# Nanobody changes against a putative ATP synthase subunit epsilon from Fokinia

Target sequence: MRIYISSPHGKIAECTASKVSFASLNGAMEIMDNHENFIAPLVNTNLTVARTDTSDVIAFDVTSGAIKMDNGECLILLELYKTSDSNY

Starting nanobody, numbered sequentially along the chain: QVQLVESGGGSVQAGGSLRLSCAASGYTSSIFLVGWFRQAPGKEREGVAALNTDDGKTYYADSVKGRFTVSLDNAKNTVYLQMNSLKPEDTALYYCAAYSAEKDEDGRFHLNTYWGQGTQVTVSA

The two are predicted to dock like this:
Amino acid sequence: MRIYISSPHGKIAECTASKVSFASLNGAMEIMDNHENFIAPLVNTNLTVARTDTSDVIAFDVTSGAIKMDNGECLILLELYKTSDSNY
Amino acid sequence: QVQLVESGGGSVQAGGSLRLSCAASGYTSSIFLVGWFRQAPGKEREGVAALNTDDGKTYYADSVKGRFTVSLDNAKNTVYLQMNSLKPEDTALYYCAAYSAEKDEDGRFHLNTYWGQGTQVTVSA
Repeated sequence: MRIYISSPHGKIAECTASKVSFASLNGAMEIMDNHENFIAPLVNTNLTVARTDTSDVIAFDVTSGAIKMDNGECLILLELYKTSDSNY
Repeated sequence: QVQLVESGGGSVQAGGSLRLSCAASGYTSSIFLVGWFRQAPGKEREGVAALNTDDGKTYYADSVKGRFTVSLDNAKNTVYLQMNSLKPEDTALYYCAAYSAEKDEDGRFHLNTYWGQGTQVTVSA
């Protein structure tokens, strides 16, 4: 699935991923290709993106943001966050 | 461009109620989620409630479930936060935020977040 990640300072990443993992206010979620459309806030969660264009995993400690699945495209807005180092 | 203006903050005793308003103006058709956040002095900003503008689904932090209700008036482009059974720990600066997504001519998404200026809520013991 195609991933768009942005912050108030601009685009962070645009990539292809097999999986996005995070916790919403309603519980933990894991987004894969055939996931139905949804919208959720990101609140005090670790968000990970398993890239398919490389073997890398990118991770964020997100204080606030939003995520939207829009017809096979995953849109991630990170308003307040830190890159997670490590955690591999 | 989207502009957000909060109102309805004030001082109230514990157990009281307030209703916050977040009026949106400008190009609001690209907004997909509106949220309420709060920040107490010396703390990180935290999410309180959110509303999906497509289907009306609502989200609440555990600390406010059953006490706070978020709602939308589409005719007024206004999101409300009804706060009941207020506690001193609800004292904070409350912000609304709107998340937008638009496709450009090339079919690529552009993502934006808009914030209001905040409105103070103070709950006395």

All structures and all shifts in binding described here come from computation, not measurement.

## Asn52 to Tyr

Changing the nanobody's Asn52 to Tyr gives a far poorer predicted binder than the starting design, the initial parent sequence. Asn52, in CDR2, rests against the target's Ile39, whereas the mutant has no reliable docked structure. The site may lack room for an aromatic ring, and Asn stays.

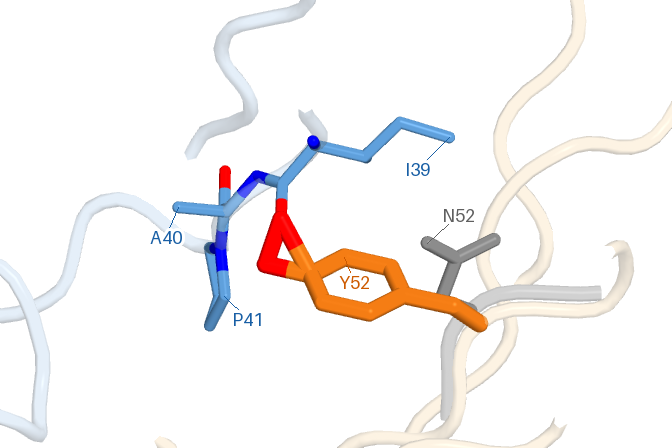
Asn52 to Tyr near the target's Ile39, Ala40 and Pro41, with the old side chain in gray, the new one in orange and target residues in blue. Each close-up shows one of several predicted models, with close polar atoms joined by dashes; a bond that most other predictions lack is treated as absent in the text.

## Tyr99 to Leu and Arg108 to Ser

With Tyr99 changed to Leu and Arg108 to Ser, both in CDR3, the mutant ranks far lower and cannot be placed with confidence. In the parent sequence, Tyr99 covers the target's Gly65, Ala66 and Leu77, while Arg108 forms a salt bridge with the target's Glu14 and lies near its like-charged Arg2. A ring and a charge disappear together, so neither can be blamed alone. Both changes are dropped.

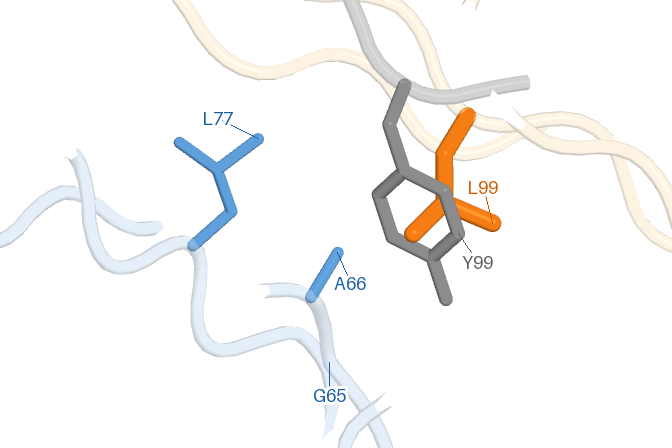
Tyr99 to Leu, with the target's Gly65, Ala66 and Leu77.

## Asn52 to Tyr and Phe109 to Leu

Combining Asn52 to Tyr with Phe109 to Leu ranks far worse than the parent sequence. The original residues touch separate parts of the target: Asn52 meets Ile39, and Phe109 in CDR3 meets Tyr4, Asp70, Glu73 and Leu75. No dependable pose emerges, and the pair is discarded. Tyr52 alone already causes a large fall, so this says little about Leu109.

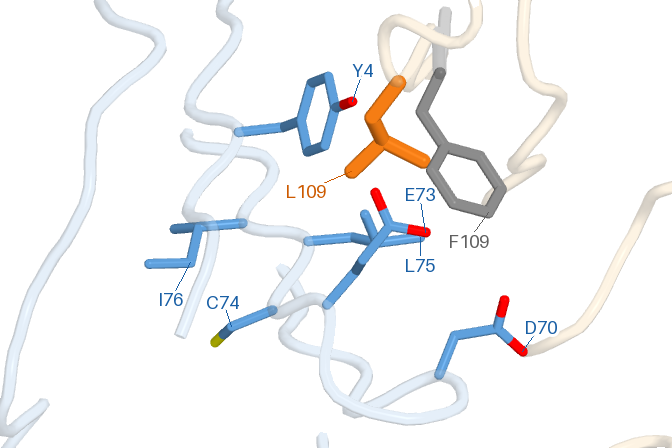
Phe109 to Leu, laid onto the parent sequence's pose, with the target's Tyr4, Asp70, Glu73, Cys74, Leu75 and Ile76.

## Phe109 to Leu

On its own, Phe109 to Leu makes a poorer predicted binder and is not kept. The binding mode again becomes uncertain. Leu is still hydrophobic, but it lacks the broad, flat face that Phe lays against the target's Tyr4, Asp70, Glu73 and Leu75, which suggests that this patch needs an aromatic shape.

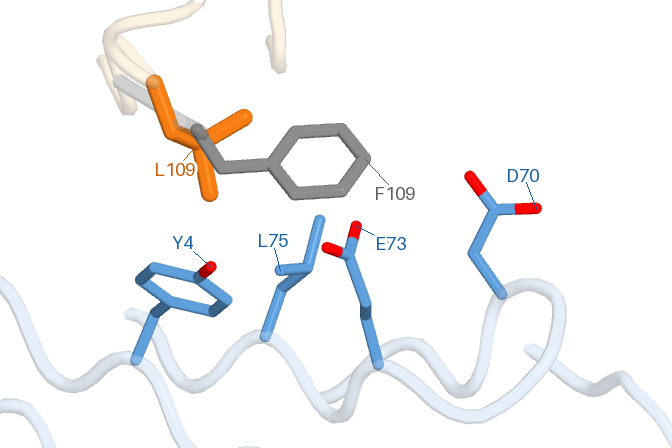
Phe109 to Leu beside the target's Tyr4, Asp70, Glu73 and Leu75.

## Phe109 to Trp and His110 to Asn

When Phe109 becomes Trp and His110 becomes Asn, the modelled interface improves. Trp109 keeps the packing against the target's Tyr4, Asp70, Glu73 and Leu75 and adds a hydrogen bond to Glu73, plausibly through its indole NH. The nanobody's Leu33 also reaches the target's Ala66. Neither His nor Asn at position 110 holds a steady contact, so Trp is the likelier cause, though the changes are not separated. Both enter the parent sequence.

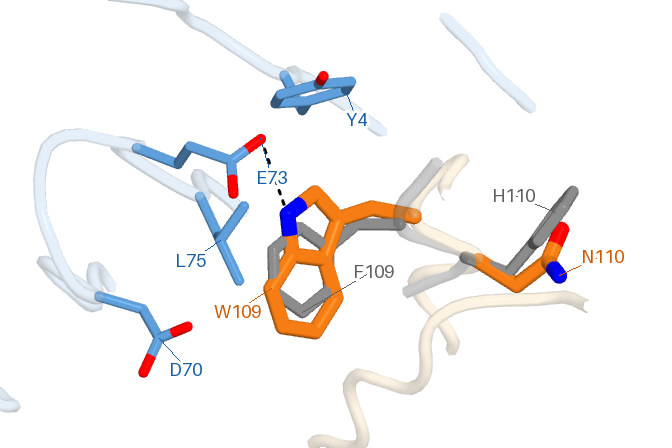
Phe109 to Trp and His110 to Asn, with the target's Tyr4, Asp70, Glu73 and Leu75.

## Ser100 to Tyr and Leu111 to Ser

The mutant carrying Ser100 to Tyr and Leu111 to Ser, both in CDR3, ranks lower. Position 100 only grazes the target's Leu77 either way. Leu111 lies across the target's Tyr4, Ser6, Leu75 and Leu77; Ser111 still hydrogen-bonds to Ser6 but packs only against Leu77. Trp109 also loses its hydrogen bond to the target's Glu73. Reduced hydrophobic cover may outweigh the contacts gained by the nanobody's Phe37 and Tyr59. The parent sequence stands.

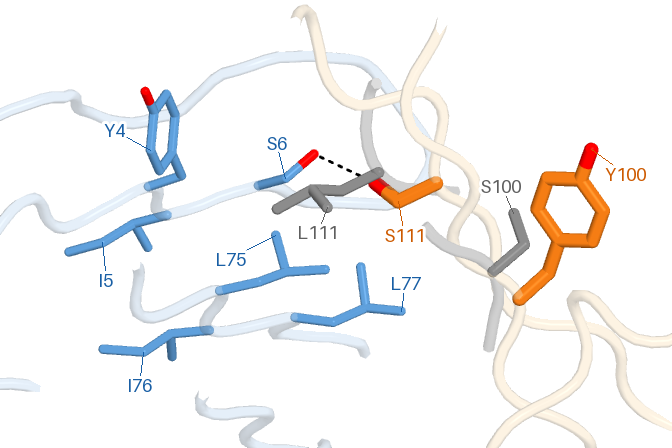
Leu111 to Ser and Ser100 to Tyr, with the target's Tyr4, Ile5, Ser6, Leu75, Ile76 and Leu77.

## Asp54 to Gly and Tyr99 to Leu

Asp54 to Gly together with Tyr99 to Leu is inferior by the score and is set aside. Asp54, in CDR2, lightly brushes the target's Ile39 and Lys68, while Gly makes no lasting contact. Leu99 keeps the target's Leu77 but gives up Gly65 and Ala66. In CDR1, Phe32 loses the target's Leu77, and Leu33 loses its Ile39 and Ala66. This wider loosening may explain the decline, and either change could cause it.

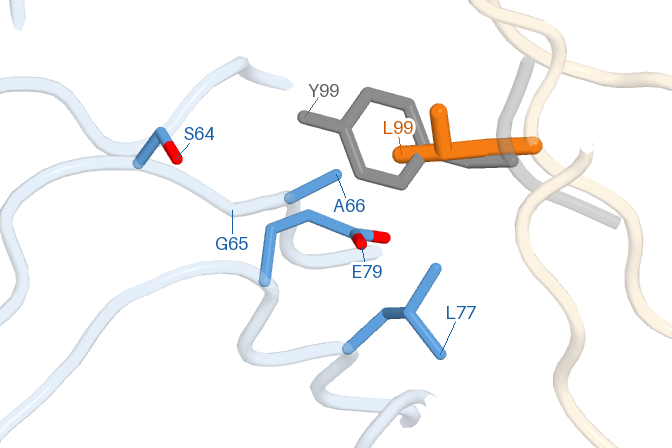
Tyr99 to Leu, with the target's Ser64, Gly65, Ala66, Leu77 and Glu79.

## Leu111 to Met

Replacing Leu111 with Met leaves the ranking about level. Met covers the same target residues, Tyr4, Ser6, Leu75 and Leu77, although the backbone hydrogen bond to Ser6 is absent. A hydrophobic side chain of similar size appears to serve equally well, and Leu remains.

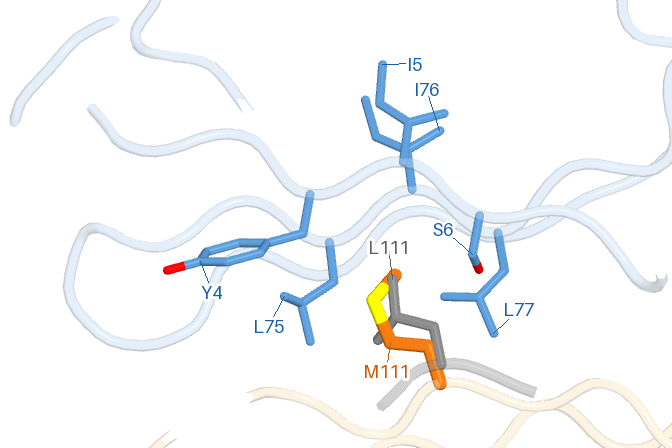
Leu111 to Met among the target's Tyr4, Ile5, Ser6, Leu75, Ile76 and Leu77.

## Ala50 to Trp

Ala50 to Trp, in CDR2, yields a better predicted binder. Ala reaches only the target's Pro41, whereas Trp spans Leu25, Pro41 and Val43. The indole probably covers nonpolar surface that a methyl group leaves open. That seems to outweigh the packing lost by the nanobody's Phe32, Leu33 and Leu111 against the target's Leu77, Ala66 and Tyr4, respectively. Trp50 joins the parent sequence.

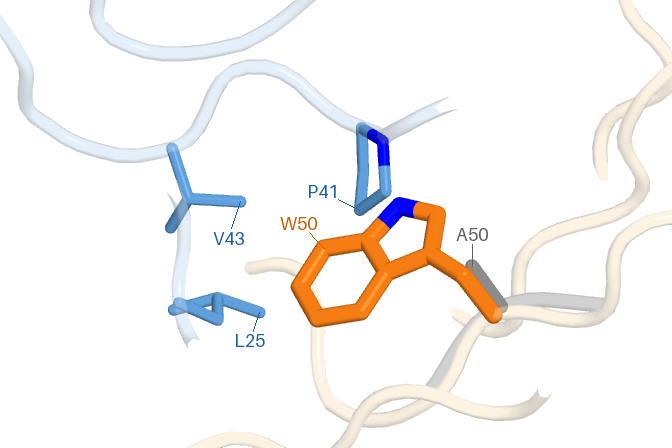
Ala50 to Trp, with the target's Leu25, Pro41 and Val43.

## Tyr59 to Asn and Tyr99 to Val

Changing Tyr59 to Asn and Tyr99 to Val sends the design far down the ranking, with no trustworthy pose. Tyr59, in CDR2, normally lies against the target's Leu25, Asn26, Ala40 and Pro41 and hydrogen-bonds to the backbone of its Ile39. Tyr99 covers the target's Gly65, Ala66 and Leu77. Asn is probably too short and polar to replace the ring at 59, but Val99 may contribute. Neither is retained.

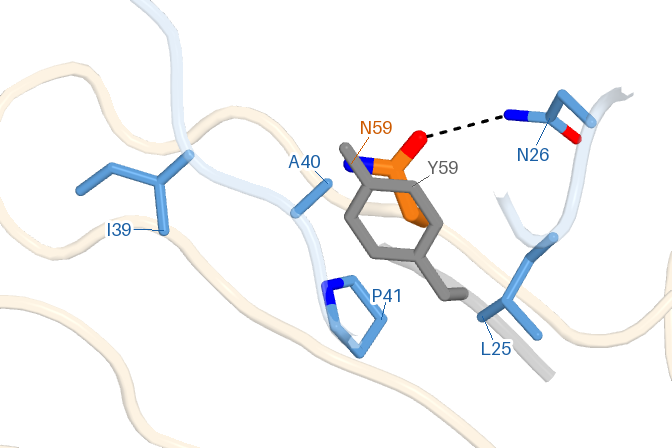
Tyr59 to Asn near the target's Leu25, Asn26, Ile39, Ala40 and Pro41.

## Trp50 to Ala and Ser100 to Ala

With Trp50 returned to Ala and Ser100 changed to Ala, the modelled interface deteriorates. Ala50 keeps the target's Pro41 but loses Leu25 and Val43, while Ala100, like Ser, hardly reaches the target's Leu77. The nanobody's Phe32 and Leu111 recover their earlier contacts without making up the difference. This mirrors the gain from Trp50 alone and supports keeping the large ring. The parent sequence is unchanged.

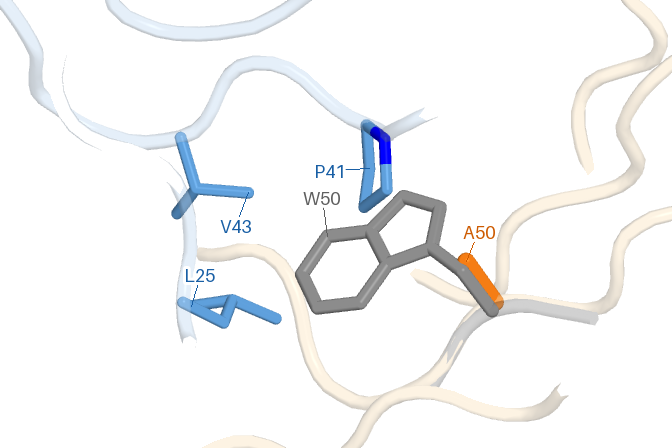
Trp50 to Ala, with the target's Leu25, Pro41 and Val43.

## Tyr59 to Phe and Tyr99 to Pro

Tyr59 to Phe paired with Tyr99 to Pro ranks about the same as the parent sequence and is not adopted. Phe59 holds the target's Leu25, Ala40 and Pro41, but loses Asn26 and the hydrogen bond to Ile39. Pro99 packs only against the target's Ala66. The ring at 59 therefore seems more important than its hydroxyl, and position 99 can apparently do without an aromatic residue in this background.

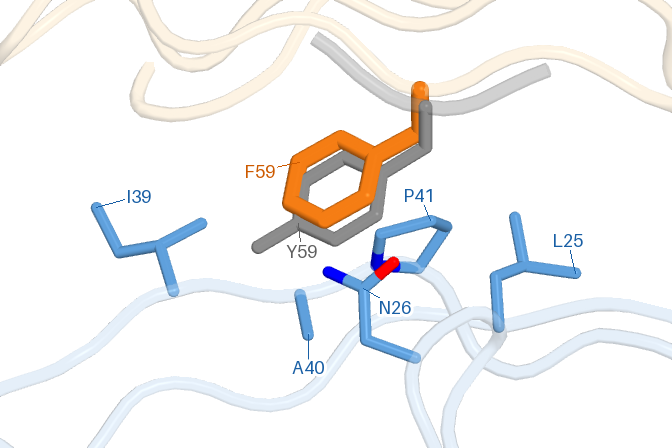
Tyr59 to Phe beside the target's Leu25, Asn26, Ile39, Ala40 and Pro41.

## Tyr99 to Ser

Tyr99 to Ser makes little difference to predicted binding. Ser only skims the target's Ala66 and Leu77, and the framework's Trp115 stops packing against the target's Glu79. These losses do not explain the level result. With Trp50 and Trp109 present, the interface may depend little on Tyr99, which nevertheless stays in the parent sequence.

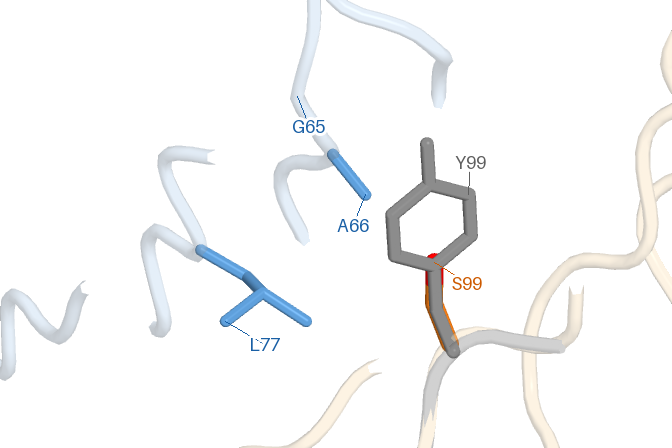
Tyr99 to Ser, with the target's Gly65, Ala66 and Leu77.

## Leu33 to Val and Ser100 to Pro

The mutant with Leu33 to Val and Ser100 to Pro is far inferior by the score. Leu33 in the parent sequence packs against the target's Ile39 and Pro41, and Ser100 is marginal to the interface. The mutant has no convincing pose to inspect. The shorter Val may fail to reach, or Pro may distort the CDR3 backbone. Both changes are left behind.

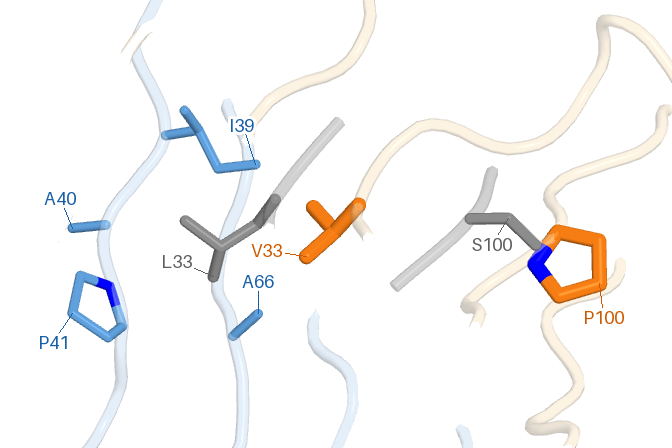
Leu33 to Val and Ser100 to Pro, with the target's Ile39, Ala40, Pro41 and Ala66.

## Arg108 to Ser

Changing only Arg108 to Ser leaves the design ranked much as before. Arg forms a salt bridge with the target's Glu14 but now also sits near its Lys11, which Ser merely brushes. Removing an attraction and a repulsion together may roughly cancel. Arg stays, though it looks dispensable here.

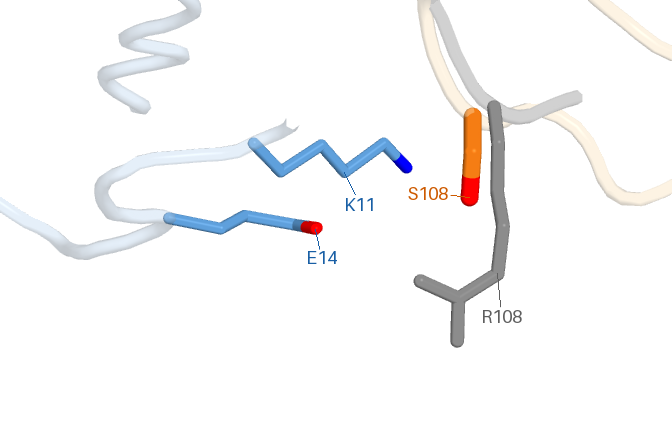
Arg108 to Ser near the target's Lys11 and Glu14.

## Ala101 to Tyr and Trp109 to Phe

Ala101 to Tyr with Trp109 to Phe, both in CDR3, ranks worse. Tyr101 packs against the target's Lys68 and Leu75, where Ala scarcely touches Leu75, and the nanobody's Asp54 gains a salt bridge with Lys68. However, Phe109 loses the contact with the target's Asp70 and the hydrogen bond to its Glu73, and the nanobody's Lys103 loses its salt bridge to Glu73. The result fits a preference for Trp109, although Tyr101 may share responsibility. Neither change is kept.

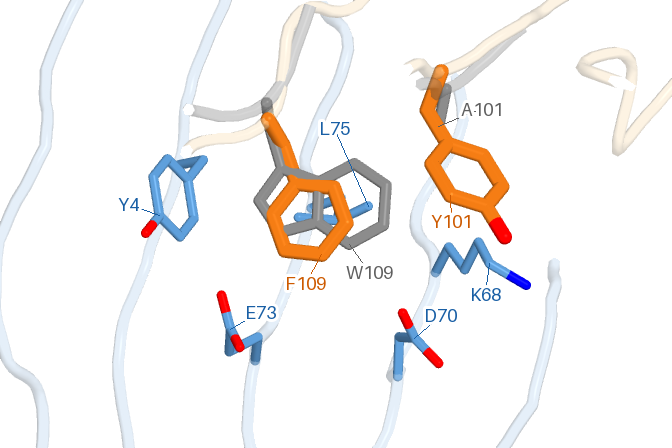
Trp109 to Phe and Ala101 to Tyr, with the target's Tyr4, Lys68, Asp70, Glu73 and Leu75.

## Leu111 to Met with Trp50 present

In the current parent sequence, Leu111 to Met ranks neither clearly higher nor lower. Leu contacts the target's Ser6, Leu75 and Leu77, and the flexible Met extends this to Tyr4, Ile5 and Ile76. Touching more residues brings no predicted advantage, perhaps because Leu already covers the useful surface. Leu is retained.

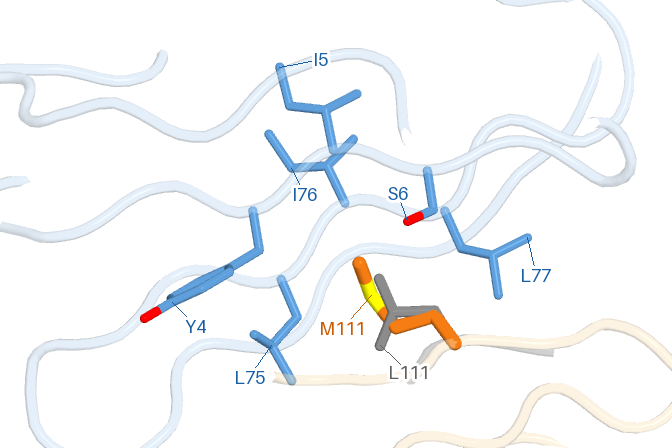
Leu111 to Met, with the target's Tyr4, Ile5, Ser6, Leu75, Ile76 and Leu77.

## Asp54 to Glu and Tyr99 to Phe

Asp54 to Glu combined with Tyr99 to Phe ranks higher. Glu54 keeps the packing against the target's Ile39 and adds a salt bridge to its Lys68, plausibly because the extra methylene extends its reach. Phe99 covers the target's Gly65, Ala66 and Leu77 just as Tyr does, and Leu111 regains the target's Tyr4. The salt bridge is an appealing explanation, but neither change is tested alone. Both pass into the parent sequence.

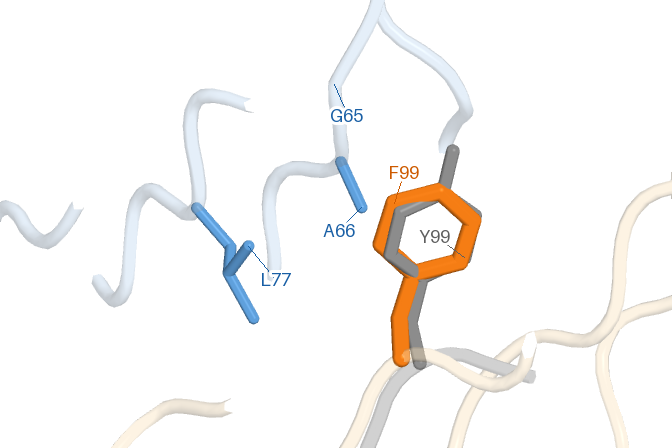
Tyr99 to Phe, with the target's Gly65, Ala66 and Leu77.

## Arg108 to Ser and Leu111 to Met

Making Arg108 to Ser and Leu111 to Met together gives a comparable predicted binder. Arg108 now only grazes the target's Tyr4, Lys11 and Glu14, as does Ser. Met111 adds the target's Ile5 and Ile76 to the contacts Leu makes. The pair is as neutral as each change is separately, and the parent sequence stands.

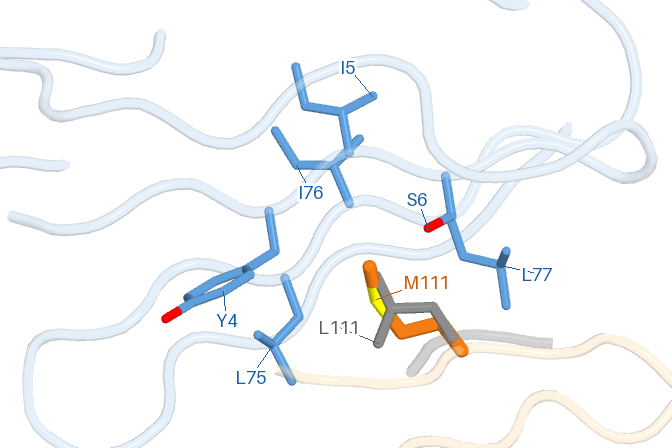
Leu111 to Met beside the target's Tyr4, Ile5, Ser6, Leu75, Ile76 and Leu77.

## The resulting design and the target's preferences

The best design carries Ala50 to Trp, Asp54 to Glu, Tyr99 to Phe, Phe109 to Trp and His110 to Asn. It ranks far higher than the start, and its interface is predicted with confidence.

Final sequence: QVQLVESGGGSVQAGGSLRLSCAASGYTSSIFLVGWFRQAPGKEREGVAWLNTEDGKTYYADSVKGRFTVSLDNAKNTVYLQMNSLKPEDTALYYCAAFSAEKDEDGRWNLNTYWGQGTQVTVSA

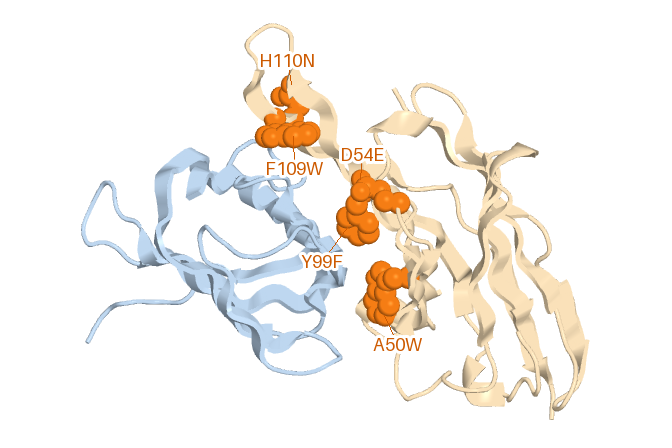
The final complex, with the target in pale blue, the nanobody in pale orange and side chains that differ from the start as orange spheres.

The predictions favor broad hydrophobic cover of the target's strands. On one side, the nanobody's Trp50 spans the target's Leu25, Pro41 and Val43, supported by an aromatic ring at 59 and by Phe32 and Leu33 against the target's Ile39 and Ala66. On the other, Trp109 covers the target's Tyr4, Asp70 and Leu75 and hydrogen-bonds to its Glu73, while Leu or Met at 111 covers its Ser6, Leu75 and Leu77.

The favored design also matches charges, pairing its Glu54 with the target's Lys68 and its Lys103 with the target's Glu73, though neither pairing is tested in isolation. Position 108 tolerates Ser. Position 99 holds Phe and accepts Ser or Pro in mutants containing Trp50, while every mutant with Leu or Val there ranks lower, always alongside another change.

The clearest things to avoid in the nanobody are Tyr at 52, Leu at 109 and a return to Ala at 50. Ser111, Asn59, Gly54, Val33 and Pro100 are also suspect, on the weaker evidence of paired changes. Extra contacts alone are a poor guide: the predictions favor keeping the large aromatic anchors in place and adding polar partners around them.